The target is a bacterial Transposase IS200-like domain-containing protein.

Target sequence: MAVRYKYFISNQTYFITFTILGWKYVFTEDKYCNLIYKWFDYMRNKYGNKIYGYVIMPNHAHFLIKLSEKSPVISRLIQNAKRFLAYQIVALLKEDNKTDLLKFFSDNACARTGAKHKIFEDRFDDLLIRSDKFFLQKLKYIHDNPCAKHWRLADNIVDYKYSSAANYERGEGYYKIDMPEY

Starting binder: MTILEELEKKADEIGKKSPSLKGFADYVLEEYKDEDSNISEEEIEFYRDLLDYIEFLYEEEQKEKQ

A model of the two together, with the target as the first chain:
Amino acid sequence: MAVRYKYFISNQTYFITFTILGWKYVFTEDKYCNLIYKWFDYMRNKYGNKIYGYVIMPNHAHFLIKLSEKSPVISRLIQNAKRFLAYQIVALLKEDNKTDLLKFFSDNACARTGAKHKIFEDRFDDLLIRSDKFFLQKLKYIHDNPCAKHWRLADNIVDYKYSSAANYERGEGYYKIDMPEY
Amino acid sequence: MTILEELEKKADEIGKKSPSLKGFADYVLEEYKDEDSNISEEEIEFYRDLLDYIEFLYEEEQKEKQ
């Protein structure tokens, strides 16, 4: 029996939410969702961070991420991620001629920062996971999200492409994640 | 060379070499602005991280072409 059973989820595992400004639909197809997966690849490669779970909804995303010792602190990680993704999202919206969305994001740009578009809501969106019970509650929450009554994006949680549900339930999903160690 | 000058140079180079990253690189350059002496250390650190990120994306793209 492993003595470290109570350390299954370390102090550096976070539940993170990114919300698109005005709850606009942006993550509606592979090329937009793939921007998040490229950010996952960067964090894993650069810092050794672990991706324990995720869901990408059309207007927001949730992540369960363990930060390594090499990682920036959570606040800097999130700030950088949102800014990186914002640049890439704007570029794709321009390429796709999404003029109404671009105008909305431009009209809401923050003059203080000088950014020409604002993509994400300003919120404190990270929660430190302090127990295995809390981790499992959040994992279930994010996996159930696409099947919720107001979404109905899939009939079964494992059928929603942009989720780690299939990784946990079937051993394989659209994006390969890291499994928590017991 | 300052981190902002490095970022500008690298974004320009990558935008010319990579059709798929050109839009990202161009927007980075569009958001680039002449900074006065007031630029914070926090913003300098961001630009250093942004430079690293765009380089990472380009390197990953080159690996996918193998």
């Amino acid at each position: 029996m492993a003595v470290r059973y109570k350390y299954f989820i370390s102090n550096q595992t976070y539940f993170i939410t990114f919300t698109i400004l005005g709850w606009k639909y942006v993550f509606t197809e592979d090329k937009y969702c793939n921007l998040i997966y490229k950010w996952f690849d960067y964090m894993r490669n650069k810092y050794g961070n672990k991706i324990y779970g995720y869901v990408i909804m059309p207007n927001h995303a949730h992540f369960l991420i363990k930060l390594s010792e090499k990682s920036p602190v959570i606040s800097r990680l999130i700030q950088n991620a949102k800014r990186f993704l914002a640049y890439q999202i704007v570029a794709l919206l321009k390429e796709d001629n999404k003029t109404d969305l671009l105008k909305f994001f431009s009209d809401n740009a923050c003059a203080r920062t000088g950014a020409k578009h604002k993509i994400f809501e300003d919120r404190f969106d990270d929660l430190l996971i302090r127990s295995d019970k809390f981790f499992l509650q959040k994992l279930k929450y994010i996996h159930d999200n696409p099947c919720a009554k107001h979404w109905r994006l899939a009939d079964n949680i494992v059928d929603y492409k942009y989720s780690s549900a299939a990784n946990y339930e079937r051993g394989e999903g659209y994006y390969k994640i890291d499994m928590p160690e017991y | 060379m300052t981190i902002l000058e490095e970022l500008e140079k690298k974004a320009d180079e990558i935008g010319k070499k990579s059709p798929s990253l050109k839009g990202f690189a161009d927007y980075v350059l569009e958001e680039y602005k002449d900074e006065d002496s007031n630029i914070s250390e926090e913003e300098i650190e961001f630009y250093r991280d942004l430079l690293d990120y765009i380089e990472f994306l380009y390197e990953e793209e080159q690996k996918e072409k193998q």

All structures and outcomes here are computed, and none has been tested at the bench.

The first mutant, Glu31→Asp/Tyr53→Trp/Phe56→Leu, sends computed binding sharply down. In the starting binder, Glu31 hydrogen-bonds to the backbone of target Lys116, Tyr53 rests against target Trp39, Tyr42 and Phe84, and Phe56 covers target Asp41, Tyr42 and Asn45. The mutant cannot be placed reliably, so its contacts are unknown.

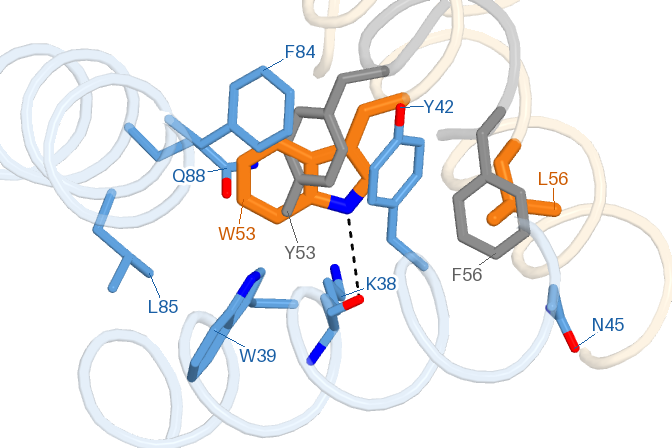
Tyr53→Trp and Phe56→Leu near target Trp39, Tyr42 and Phe84, with old side chains gray, new ones orange and target residues blue. In every panel, a dashed line is a polar contact in that particular model; a bond that most other predictions lack is treated as absent in the text.

Gly23→Ala/Glu30→Arg/Asp52→Ser is inferior by the score. Binder Glu30 forms a salt bridge with target Lys94, and arginine puts a positive charge beside that lysine, a plausible penalty. Ser52 hydrogen-bonds to target Tyr42 and Lys46 but gives up the aspartate's charge pairing with Lys46. Ala23 makes no lasting contact.

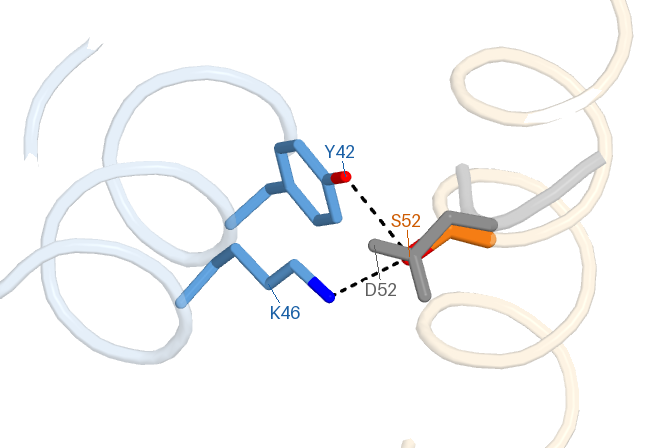
Asp52→Ser beside target Tyr42 and Lys46.

With Val28→Leu/Glu42→Pro/Leu57→Ile, computed binding falls steeply and no dependable complex emerges. Binder Val28 normally leans on target Tyr87 and Leu57 on target Lys38, while Glu42 only grazes target Gln79. Proline could disturb the binder's third helix, though either hydrophobic swap might also fit poorly.

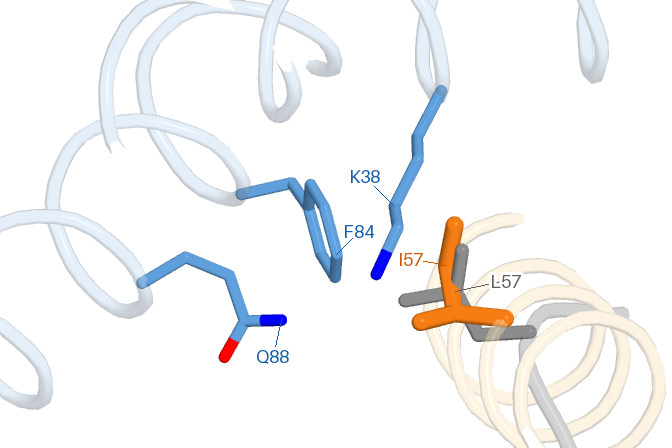
Leu57→Ile with target Lys38, Phe84 and Gln88.

Glu45→Asp/Tyr53→Leu/Leu57→Thr is far inferior by the score, again with an uncertain placement. It shortens the binder acid that pairs with target Arg76, removes the ring from the aromatic patch around target Tyr42, and puts a smaller, polar residue by target Lys38. Any of these could contribute.

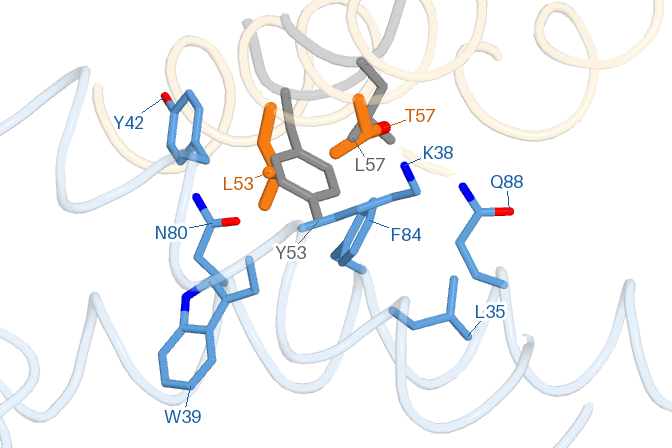
Tyr53→Leu and Leu57→Thr near target Lys38, Trp39, Tyr42 and Phe84.

Asp34→Ser/Phe56→Trp brings a large drop in computed binding and leaves the docking unresolved. Binder Asp34 has no persistent partner here, so suspicion falls on the bulkier ring at 56, where phenylalanine lies against target Asp41, Tyr42 and Asn45.

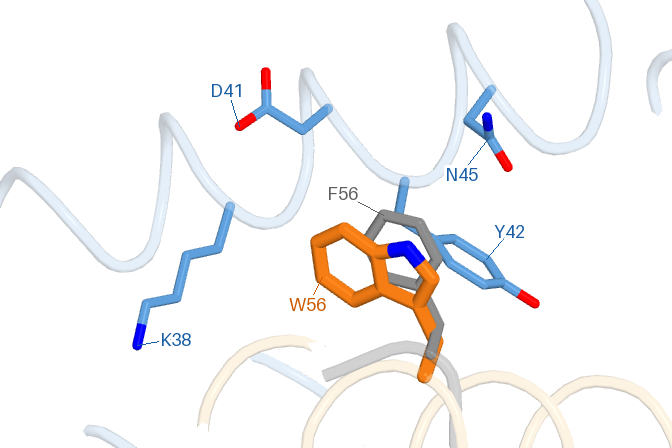
Phe56→Trp beside target Asp41, Tyr42 and Asn45.

Computed binding goes down with Glu41→Pro/Asp52→Glu/Tyr53→Phe. Binder Glu52 keeps the salt bridge to target Lys46 but loses the aspartate's hold on target Tyr42. Phe53, lacking the hydroxyl, still meets target Tyr42 and Phe84 but trades Trp39 for Gln88. Binder position 41 stays off the target, although proline there may strain the helix.

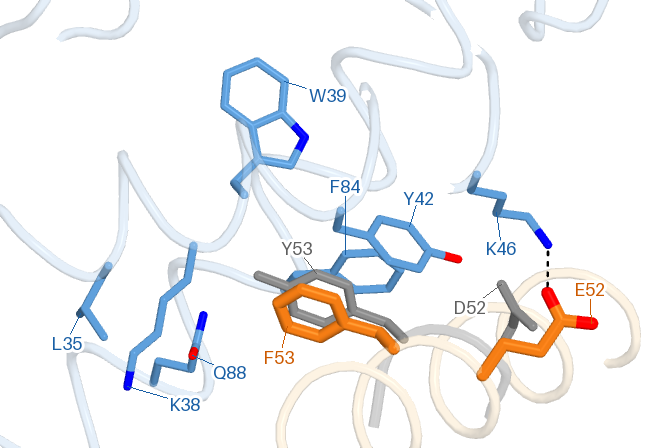
Tyr53→Phe and Asp52→Glu with target Trp39, Tyr42, Lys46, Phe84 and Gln88.

Tyr27→Asp/Phe46→Gln/Phe56→Lys scores as far inferior, with no trustworthy binding mode. Binder Tyr27 ordinarily lies against target Tyr87 and Val90 and hydrogen-bonds to His117, while Phe46 nestles among target Asn80, Arg83, Phe84 and Tyr87. Replacing these rings and Phe56 with polar groups probably strips away too much hydrophobic surface.

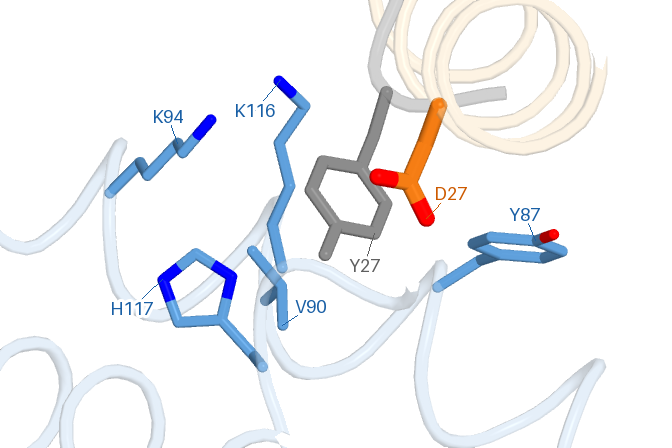
Tyr27→Asp, overlaid on the earlier design's pose, with target Tyr87, Val90 and His117.

Gly23→Ser/Val28→Ala/Asp52→Glu raises computed binding and becomes the working design. Binder Ala28 still touches target Tyr87, Glu52 pairs with target Lys46, and Ser23 has no stable partner. Elsewhere, binder Tyr53 gains a hydrogen bond to the backbone of target Trp39 and Glu64 pairs with target Lys38, while Glu30 lets go of target Lys94. The smaller alanine may let the helices settle better, but no substitution is isolated, and Glu52 also appeared in an inferior mutant.

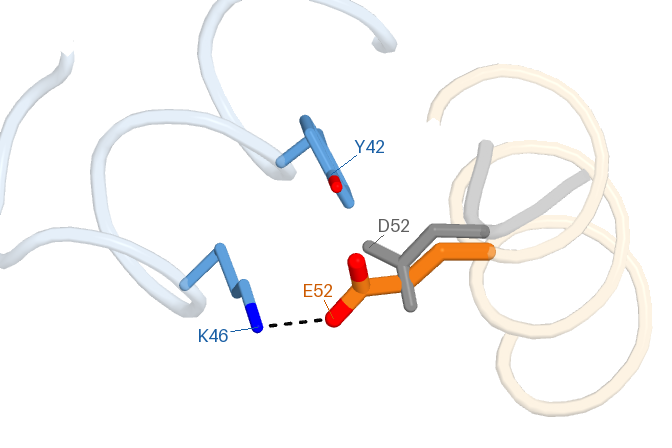
Asp52→Glu beside target Tyr42 and Lys46.

Against this working design, Ala28→Val/Glu35→Phe/Phe56→Trp is inferior by the score. Binder Val28 and Phe35 only skim target Tyr87. Trp56 keeps target Asp41 and Tyr42 but loses Asn45, and binder Tyr53 slips off target Trp39. The bridge from Glu30 to target Lys94 returns, yet the added bulk seems to spoil the overall fit.

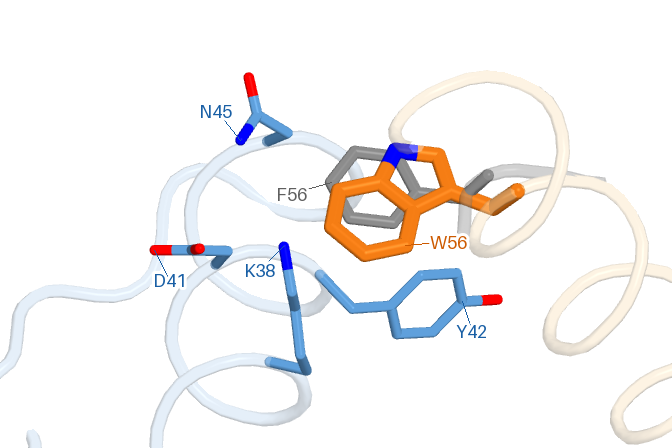
Phe56→Trp with target Lys38, Asp41, Tyr42 and Asn45.

Asp34→Ser/Tyr47→His takes computed binding a long way down. Binder position 34 has no regular partner before or after. Tyr47 brushes target Arg83 and Tyr87, and histidine retains only the brush with Arg83. Binder Glu60 also comes close to target Asp41, a like charge, but these modest shifts hardly explain so large a loss.

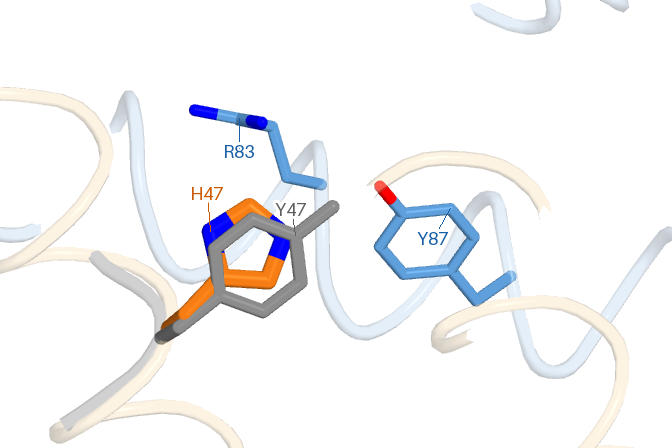
Tyr47→His near target Arg83 and Tyr87.

For Ala28→Pro/Tyr47→Arg, computed binding declines. Binder Pro28 maintains contact with target Tyr87, whereas Arg47 loses the tyrosine's light contacts. New hydrogen bonds from binder Glu30 and Glu31 to the target's Lys116–His117 loop do not compensate. Proline may distort the second helix, and Tyr47 may support the binder's own fold.

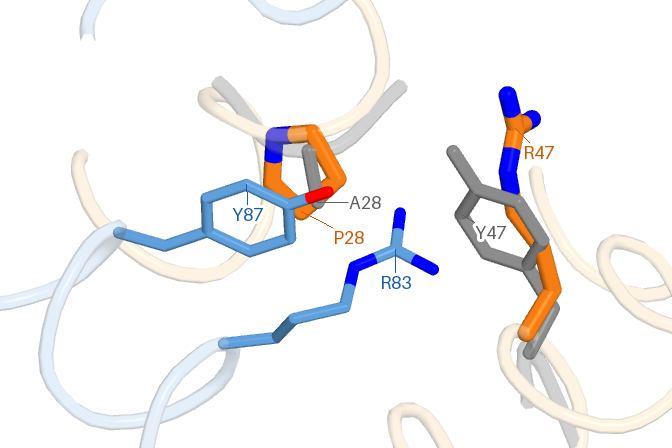
Ala28→Pro and Tyr47→Arg with target Arg83 and Tyr87.

Ala25→Met/Glu31→Val proves superior by the score and is carried forward as the working design. Binder Glu31 had hydrogen-bonded to target Tyr87 and the Lys116 backbone; valine simply sits against Tyr87. Binder Glu30 now rests on Lys116, and Glu45 loses its bridge to target Arg76. A nonpolar group may suit the Tyr87 ring better than a carboxylate that must shed water, though Met25, which stays off the target, could help through the fold.

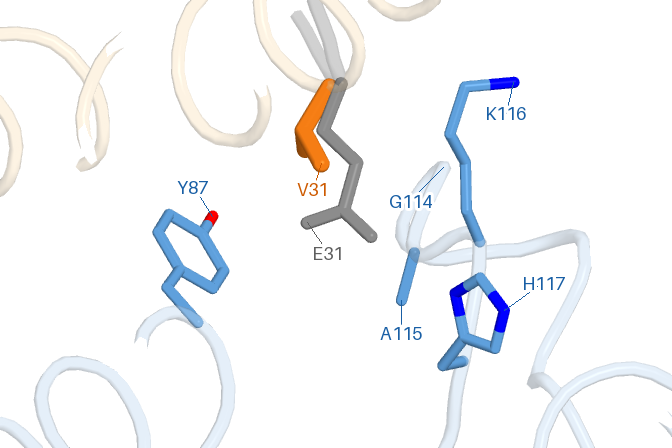
Glu31→Val with target Tyr87, Ala115 and Lys116.

Phe24→Leu/Glu45→Asn/Phe46→Arg lowers computed binding greatly. Binder Leu24 preserves the contacts with target Tyr87 and Gln88, and Asn45 gives up only a faint touch on target Arg76. Arg46 looks the likeliest cause: it abandons target Asn80, Phe84 and Tyr87 and sets its positive charge beside Arg83. Binder Glu43 also loses its bridge to Arg83, and Tyr53 its hydrogen bond to target Trp39.

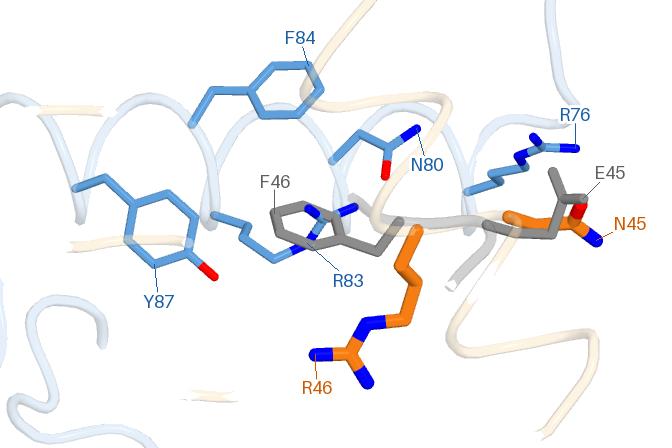
Phe46→Arg and Glu45→Asn among target Arg76, Asn80, Arg83, Phe84 and Tyr87.

Glu6→Gln/Asp34→Ser/Ser40→Pro leaves computed binding essentially level, and the working design stays. Binder positions 6 and 40 remain clear of the target. Asp34 by now pairs with target Lys116, whereas serine only flanks Gly114 and Lys116, so that bridge appears dispensable. This hints that Trp56 and His47 drove the earlier losses involving Ser34, although the backgrounds differ.

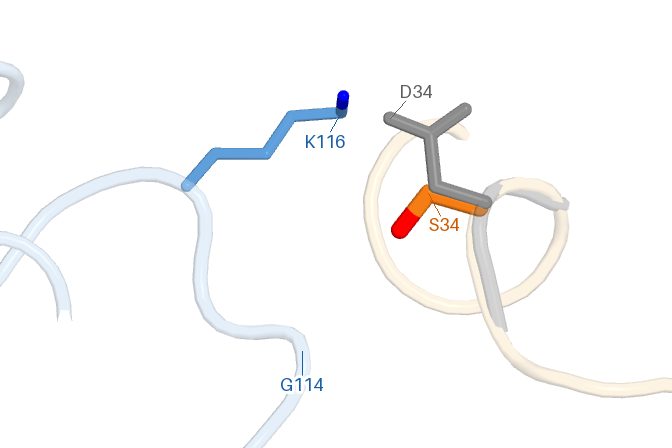
Asp34→Ser near target Gly114 and Lys116.

Phe24→Gln/Tyr53→Ile is much inferior by the score, and its position on the target is uncertain. Glutamine replaces the binder ring that meets target Tyr87 and Gln88. Isoleucine can supply neither Tyr53's flat face for target Trp39, Tyr42 and Phe84 nor its hydrogen bond to the Trp39 backbone.

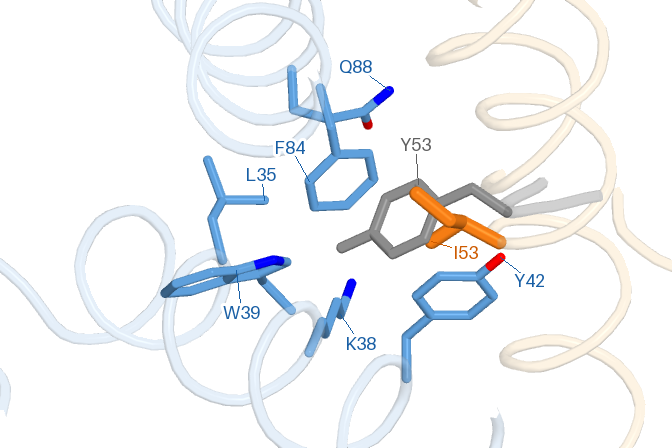
Tyr53→Ile with target Trp39, Tyr42 and Phe84.

The best design overall carries Gly23→Ser/Ala25→Met/Val28→Ala/Glu31→Val/Asp52→Glu. It is far superior to the start by the score, and its interface is predicted with confidence.

Final binder: MTILEELEKKADEIGKKSPSLKSFMDYALEVYKDEDSNISEEEIEFYRDLLEYIEFLYEEEQKEKQ

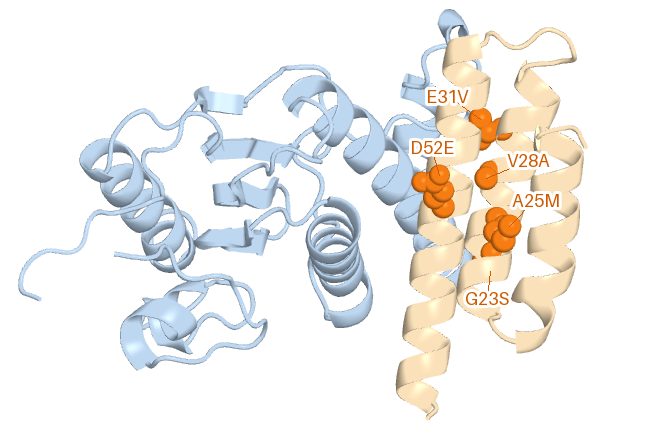
The final complex, with the target pale blue, the binder pale orange and side chains that differ from the start as orange spheres.

The predictions favor a binder whose second and third helices cover the target's exposed aromatic residues with nonpolar side chains. Binder Phe24, Tyr27, Phe46 and Leu50 gather around target Tyr87, with compact Ala28 and Val31 alongside. Binder Tyr53 supplies a ring for target Trp39, Tyr42 and Phe84 and a hydroxyl for the Trp39 backbone, while Phe56 covers target Tyr42 and Leu57 meets target Lys38. Every mutant altering binder Tyr53, Phe56 or Tyr47 fares worse, though always alongside other substitutions.

The target's rim is largely basic, and the models favor acids opposite it: binder Glu30 for Lys94, Glu43 for Arg83, Asp49 for Arg76 and Glu52 for Lys46. More polar contacts do not automatically improve computed binding, as Val31 and the dispensable Asp34 bridge suggest. The predictions argue against positive charge at binder positions 30 and 46, polar replacements for the central rings, extra bulk at 28 or 56, and proline within the contacting helices.